User: The target is nucleoside triphosphate pyrophosphatase from Pleomorphochaeta sp.

Target sequence: MKNIILASNSKARLKLLKDNGFNVQVKATNIEEISDEKEPGKLVEDLANQKLQACLSTLDKPINSIVLAADTMLFYKNELIGKAKDKKEAYQTLKKLSNNQHQIYSSYAIYLPDNTLKSGYESVDVYFKNLSDLTIMHYLDNNEWIGAAGSYRIQGEGRSLVKQINGDFNVAVGLPLMSISDLIKLT

Starting minibinder: SETEEEELDRDWVKLLERLAELIIKYEKGTLTEEDKEEYIAYKKGLDGIPLEELKEVMEKYKN

Structure prediction before any mutation:
Amino acid sequence: MKNIILASNSKARLKLLKDNGFNVQVKATNIEEISDEKEPGKLVEDLANQKLQACLSTLDKPINSIVLAADTMLFYKNELIGKAKDKKEAYQTLKKLSNNQHQIYSSYAIYLPDNTLKSGYESVDVYFKNLSDLTIMHYLDNNEWIGAAGSYRIQGEGRSLVKQINGDFNVAVGLPLMSISDLIKLT
Amino acid sequence: SETEEEELDRDWVKLLERLAELIIKYEKGTLTEEDKEEYIAYKKGLDGIPLEELKEVMEKYKN
């Protein structure tokens, strides 16, 4: 069984890794998420690398565990869509995404025990259903939208808002798990 | 022409106006069966909105 130190407080990422047979220890660090990258994939990759380096700096050497960091961002027409501060913003976000396409980018940055550092990203296209105001307000009645980029969680009740996904569902949840698993199998 | 932000703000105001209309119909006893289902869903969904904003819209509809 492979042990992973996860530099993330994301419960969704933790669950994905545990469900795939990894033994996970969470060790998130707080960093200011600042990047000059303009392209979505490069931006999320840069932030994952920053999180990885911050986590590595807290660990006793030699590091004998896999250390994994990640970042996830939602883009609509090249605009970063963040977390809503209240129900008005959440409604307006879901209204904007309704009957439209948006992209979710998830990155990884990984340290392997042989001192190998790797990073990358994957993206998915997400197509929303045509959402009535009634549907939107019903979804916002629960707390699932709070703290979620785009004001929904695709792994929860928010799946019902989605018409179609082109790409790996795990990327939409928060991890490019196929890329990560391939790297880990080579160790 | 209208920006996306202005359009979204208008959409929000229209939602509040619909809720206000349904509340007034409820108080007058004129809700249809179709309106009752919408009223229940909207009222549940708007829990936690700014009360003053809803009050302002309600005053416009009490004529």

All structures and binding effects here are computed, not measured.

Do L to S at position 8 and W to Q at position 12 make this a better binder?

Expert: No, a far worse one is predicted. In the starting design, our reference, both sit on the binder's first helix: L8 lies against the target's Q92, K95 and K96, and W12 against its K88 and Y91. Smaller, polar side chains probably cover that ring and the lysines' hydrocarbon stems poorly, and no reliable complex emerges.

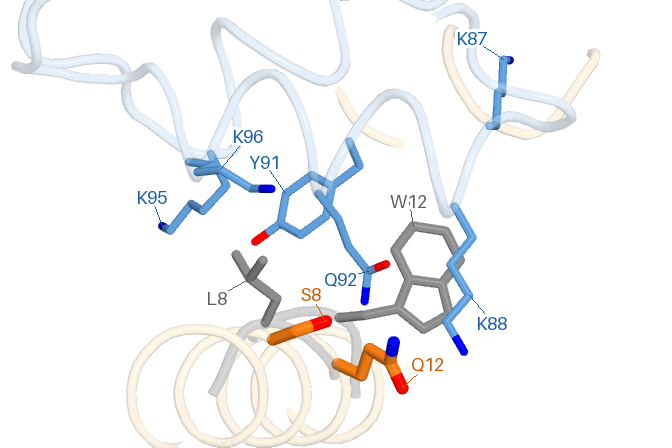
Mutations at binder positions 8 and 12, overlaid on the reference pose near target K88, Y91, Q92 and K95, with old side chains gray, new ones orange and target residues blue. These views use one predicted model apiece and draw its polar contacts as dashes; some don't hold up in repeat predictions, and the text doesn't count them.

User: Are D to Q at position 9, W to D at 12 and K to R at 44 likely to harm binding?

Expert: Yes, they are predicted to be very harmful, leaving the binder's placement uncertain. In the reference, D9 hydrogen-bonds to the target's Q92, while K44, on the second helix, only grazes its K87 and D141. Trading the broad W12 ring for a small carboxylate is a plausible cause, though the mutations aren't tested separately.

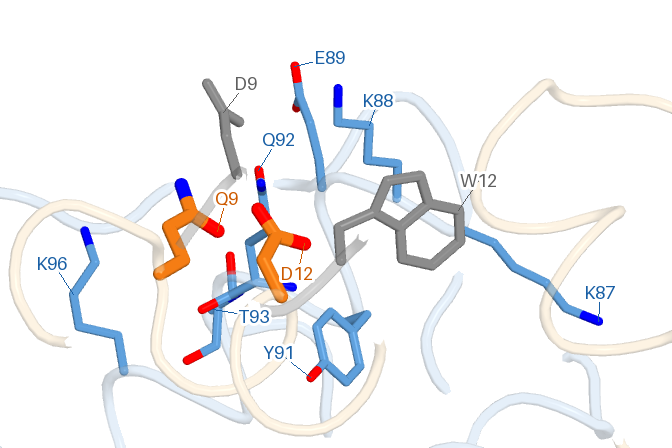
W to D at 12 and D to Q at 9, overlaid on the reference pose near target K88, Y91 and Q92.

User: Are L to M at position 8, W to F at 12 and L to F at 15 expected to increase affinity?

Expert: No; a large decrease is expected, with no dependable pose. The binder's L15 normally rests on the target's Y91, D133 and M137. All three replacements remain hydrophobic, which suggests that shape matters here as well as greasiness.

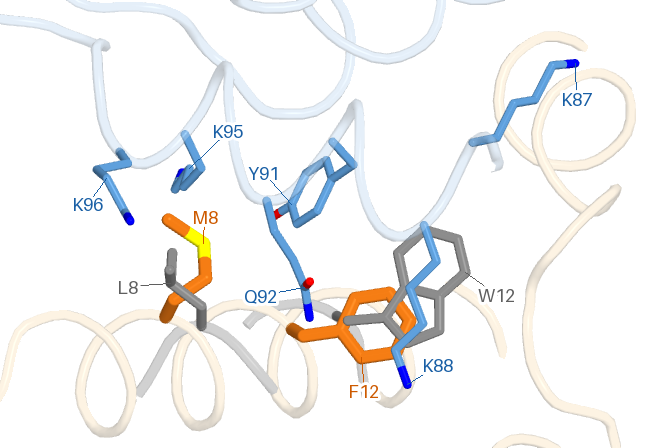
L to M at 8 and W to F at 12, beside target K88, Y91, Q92 and K95.

User: Is the variant with E to R at position 38 and K to E at 44 an improvement or a regression?

Expert: A predicted regression. R38 gives up the light touch E38 has on the target's L134. E44 makes a backbone hydrogen bond to the target's K87 but brings a negative charge close to its D141, and that repulsion may outweigh the bond.

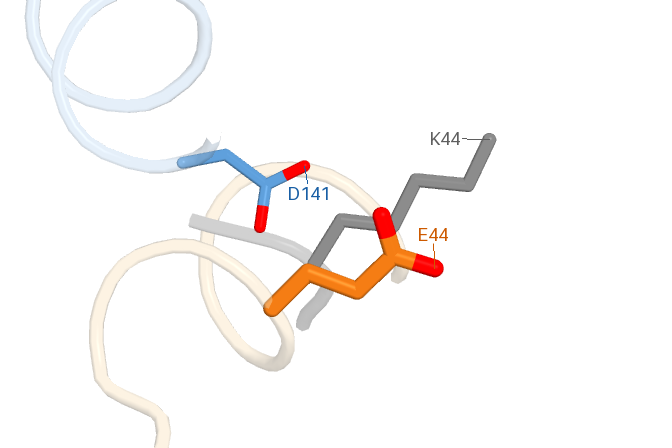
K to E at 44, beside target D141.

User: Does the variant with D to L at position 11, W to F at 12 and L to Y at 46 outperform the reference?

Expert: No, it is predicted to underperform badly and finds no convincing pose. The binder's D11 lies against the target's Y91 and K95, while L46 has no lasting contact. Removing an acid near a lysine could hurt, as could shrinking the ring at 12.

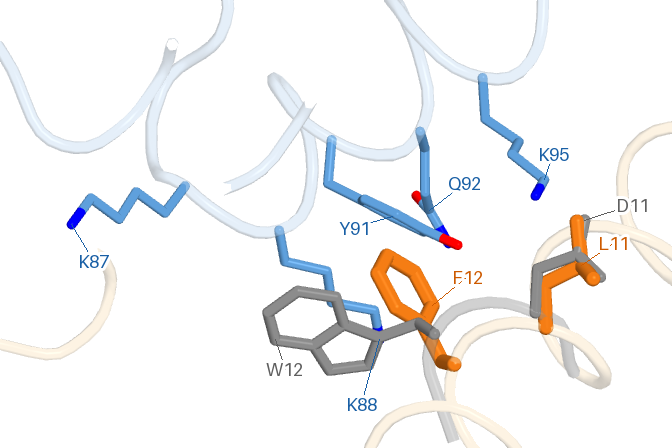
W to F at 12 and D to L at 11, overlaid on the reference pose near target K88, Y91 and K95.

User: Do E to T at position 38 and Y to F at 42 make a better binder?

Expert: No, it's predicted to be no different. T38 brushes the target's L134 just as E38 does. F42 keeps the tyrosine's contacts with the target's D133 and L134 and adds M137, so the hydroxyl seems dispensable. The binder's E37 also gains a hydrogen bond to the target's H138, without net benefit.

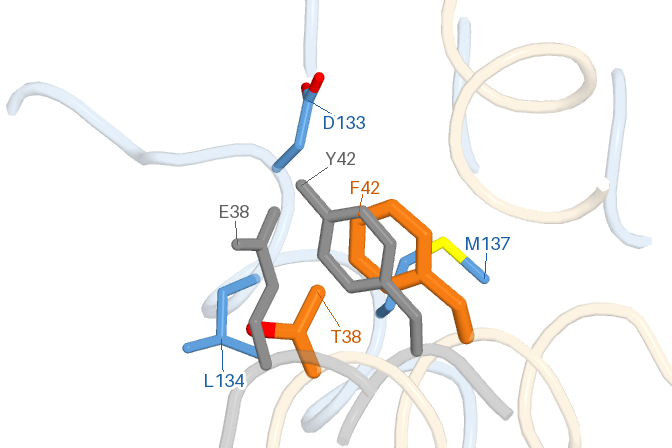
Y to F at 42 and E to T at 38, beside target D133, L134 and M137.

User: Are D to N at position 9, L to M at 15 and E to R at 38 likely to be harmful?

Expert: Yes, severe harm is predicted. The mutations neutralize the binder's hydrogen-bond partner for the target's Q92, put a more flexible chain by its Y91 and M137, and reverse a charge near its L134. With no trustworthy pose, the contacts can't show which matters most.

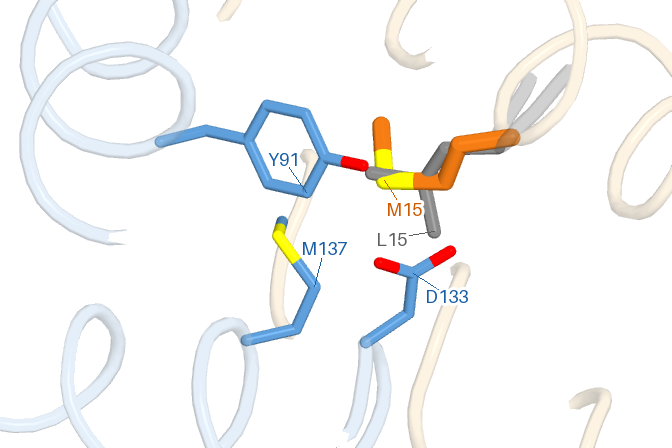
L to M at 15, beside target Y91, D133 and M137.

User: Are L to E at position 15 and D to S at 47 expected to raise affinity?

Expert: No; a steep drop is expected, with no settled binding mode. Glutamate would put a charge against the target's hydrophobic Y91 and M137 and near its acidic D133, probably a poor match. The binder's D47, a loop residue, makes a backbone hydrogen bond to the target's K87, and serine removes the negative charge there.

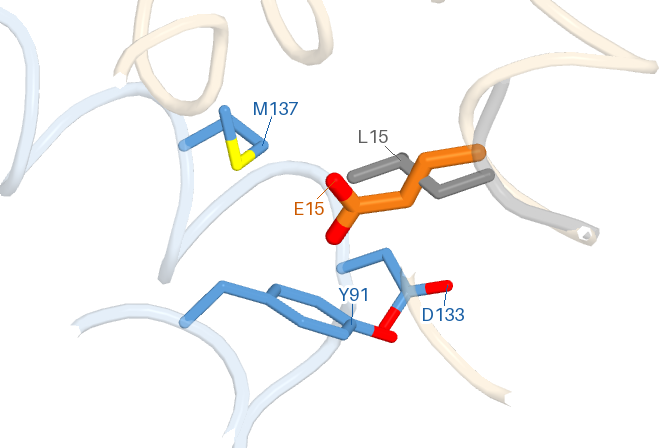
L to E at 15, overlaid on the reference pose near target Y91, D133 and M137.

User: Are L to V at position 15, K to R at 44 and G to V at 45 an improvement or a regression?

Expert: A large predicted improvement, and this variant becomes the reference. V45 keeps the glycine's backbone hydrogen bond to the target's K87 and adds a side chain nestled among its K87, M137, L140 and D141. Where lysine only grazes, R44 forms a salt bridge with the target's D141 and a backbone hydrogen bond to its K87. V15 still meets the target's Y91 and M137, though not D133 in this model. Filling space and pairing charges probably both help, but the credit can't be divided.

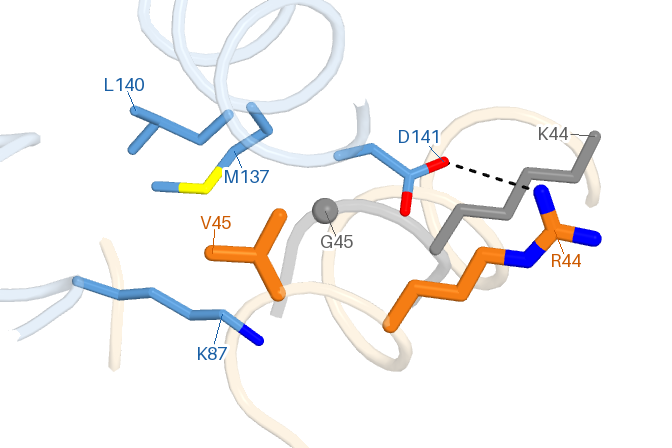
G to V at 45 and K to R at 44, beside target K87, M137, L140 and D141.

User: Does the variant with E to D at position 37 and A to I at 41 outperform the new reference?

Expert: Yes, it is predicted to, and both mutations carry forward. A41 scarcely reaches the target's L134, M137 and H138, whereas the larger I41 presses against M137 and H138. The shorter D37 loses the hydrogen bond and packing E37 has with H138, so added hydrophobic contact at 41 is the likelier explanation.

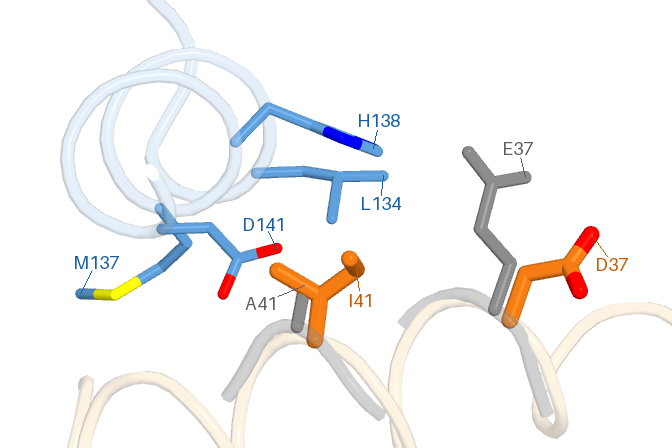
A to I at 41 and E to D at 37, beside target L134, M137 and H138.

User: Do D to E at position 11 and I to P at 40 make a better binder?

Expert: No, the prediction is about the same, so the reference stays. The longer E11 forms a salt bridge with the target's K95, but loses D11's backbone hydrogen bond to its Y91 and approaches its negative D133. These effects may cancel. Binder position 40 stays clear of the target with either residue.

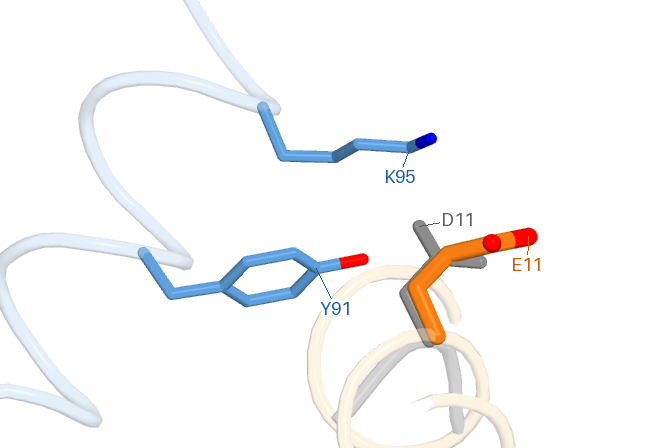
D to E at 11, beside target Y91 and K95.

User: Are S to H at position 1, D to E at 11 and E to K at 56 likely to be harmful?

Expert: No, they are predicted to be neutral and aren't kept. E11 makes the same trade as before. Binder positions 1, at the chain's tip, and 56, on the third helix, make no persistent target contact before or after.

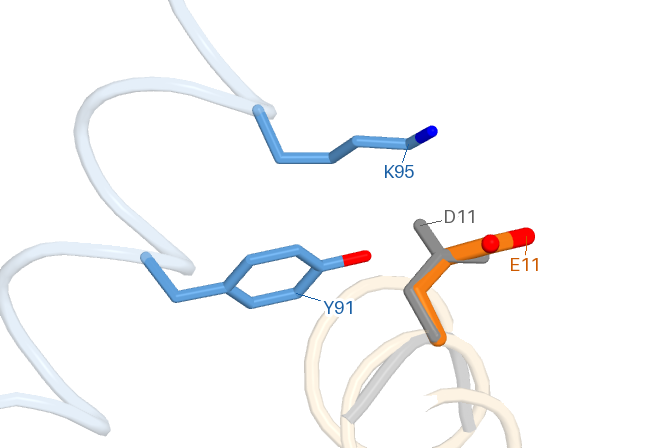
D to E at 11, with target Y91 and K95.

User: Are D to E at position 11 and M to I at 58 expected to increase affinity?

Expert: Yes, an increase is expected, and this becomes the reference. E11 now has both the salt bridge to the target's K95 and the backbone hydrogen bond to its Y91, though D133 remains close. The binder's D9 and D47 gain salt bridges to the target's K88 and K87 respectively, and I41 reaches its D141. Since E11 brings no gain in the previous two variants, I58 may help indirectly, perhaps by adjusting the helices, but neither residue at 58 holds a target contact.

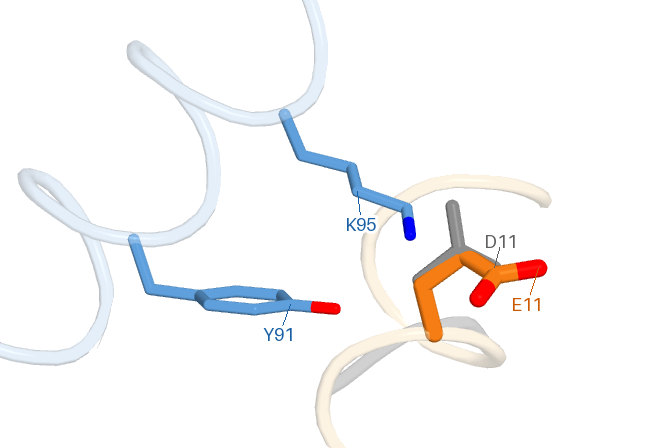
D to E at 11, next to target Y91 and K95.

User: Are I to A at position 41 and R to K at 44 an improvement or a regression?

Expert: A predicted regression. Alanine only skims the target's M137, H138 and D141, where isoleucine sits snugly. K44 still touches D141 and makes a backbone hydrogen bond to the target's K87, but the salt bridge disappears. The binder's E11 and V45 also lose their backbone hydrogen bonds, suggesting that the whole interface loosens.

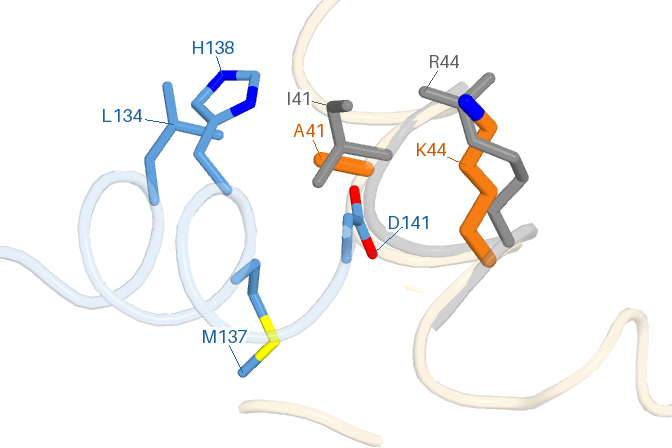
I to A at 41 and R to K at 44, beside target M137, H138 and D141.

User: Does the variant with W to Q at position 12 and R to H at 44 outperform the reference?

Expert: No, it is predicted to fall far behind, with no credible pose. Glutamine lacks the ring that covers the target's K88 and Y91, and histidine, shorter than arginine and mostly uncharged, is unlikely to keep the salt bridge to its D141.

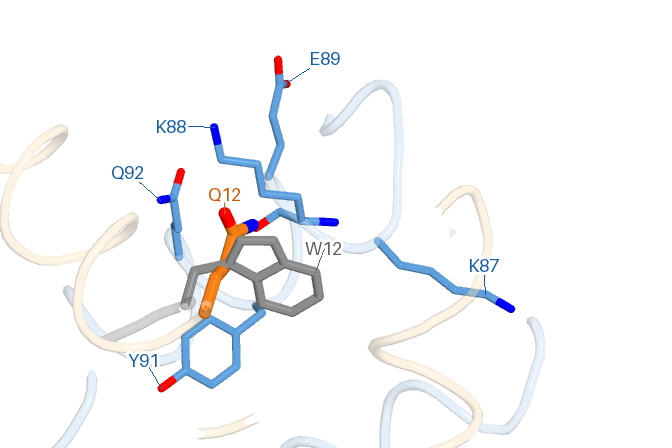
W to Q at 12, overlaid on the reference pose near target K88 and Y91.

User: Do D to E at position 9, W to Y at 12 and Y to R at 42 make a better binder?

Expert: No, a worse one is predicted. E9 preserves the bonds to the target's K88 and Q92, and Y12 still lies on its K88 and Y91. R42 keeps the target's M137 but loses L134, while the binder's R44 and V45 lose packing against D141 and K87 respectively. A charge on that hydrophobic patch, or the smaller ring at 12, could be responsible.

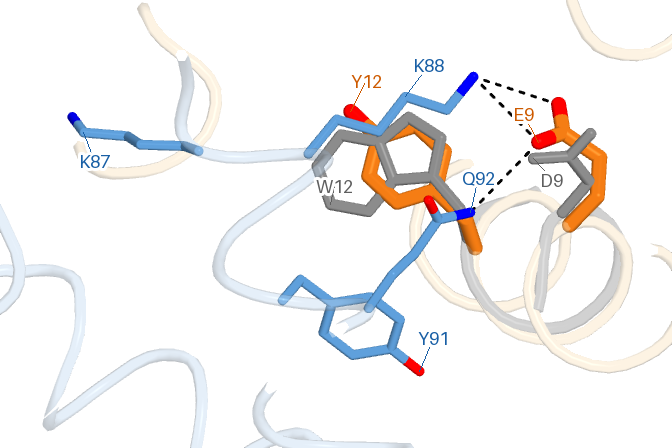
W to Y at 12 and D to E at 9, beside target K88, Y91 and Q92.

User: Are W to Y at position 12, R to Y at 44 and V to Q at 45 likely to be harmful?

Expert: Yes, very harmful by prediction, and no reliable complex forms. Y44 cannot form a salt bridge with the target's D141, and Q45 brings a polar group to its M137 and L140. Because Y12 still allows a pose in the previous variant, these two probably contribute.

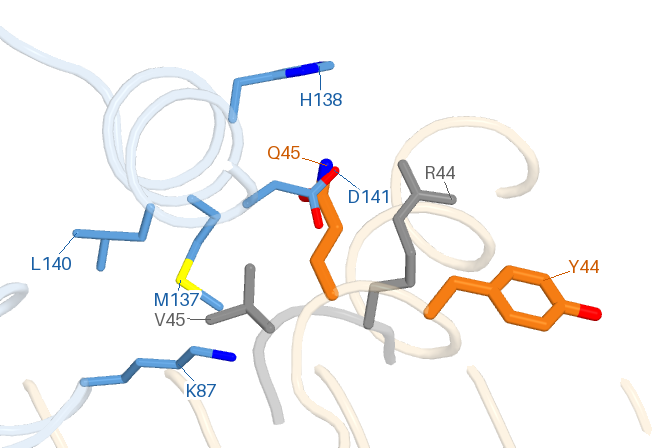
V to Q at 45 and R to Y at 44, overlaid on the reference pose near target K87, M137, L140 and D141.

User: Which design is best overall, and what does this target want?

Expert: The best carries E11, V15, D37, I41, R44, V45 and I58, and is predicted to bind far better than the start. In its confidently modelled interface, D37 does hydrogen-bond to the target's H138, and the binder's Y61 to its K88.

Final sequence: SETEEEELDREWVKVLERLAELIIKYEKGTLTEEDKDEYIIYKRVLDGIPLEELKEVIEKYKN

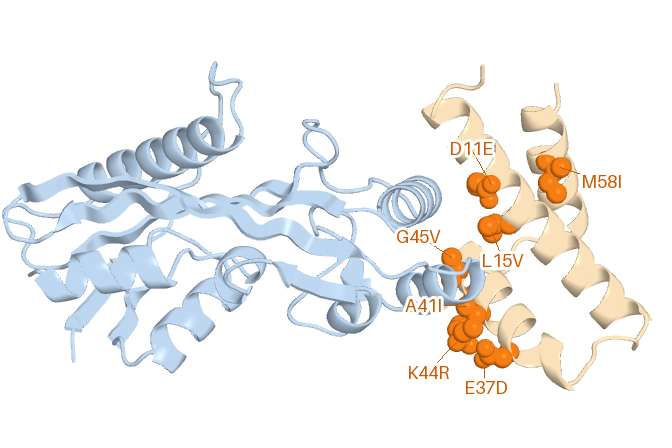
The final complex, with the target pale blue, the binder pale orange and side chains that differ from the start as orange spheres.

The predictions favor hydrophobic packing edged with matching charges. On the binder's first helix, that means L8 against the target's Q92, K95 and K96, W12 over its K88 and Y91, and a compact V15 by its Y91 and M137. On the second, it means branched I41 and V45 around the target's M137, with an aromatic ring at 42 on its L134. Binder acids at 9, 11 and 47 pair with the target's K88, K95 and K87, and R44 with its D141.

The predictions disfavor an acid at binder position 15 or 44, arginine at 38 or 42, and glutamine at 45. Every variant replacing W12 also fares worse. These mutations all come in combination, so each warning is an inference.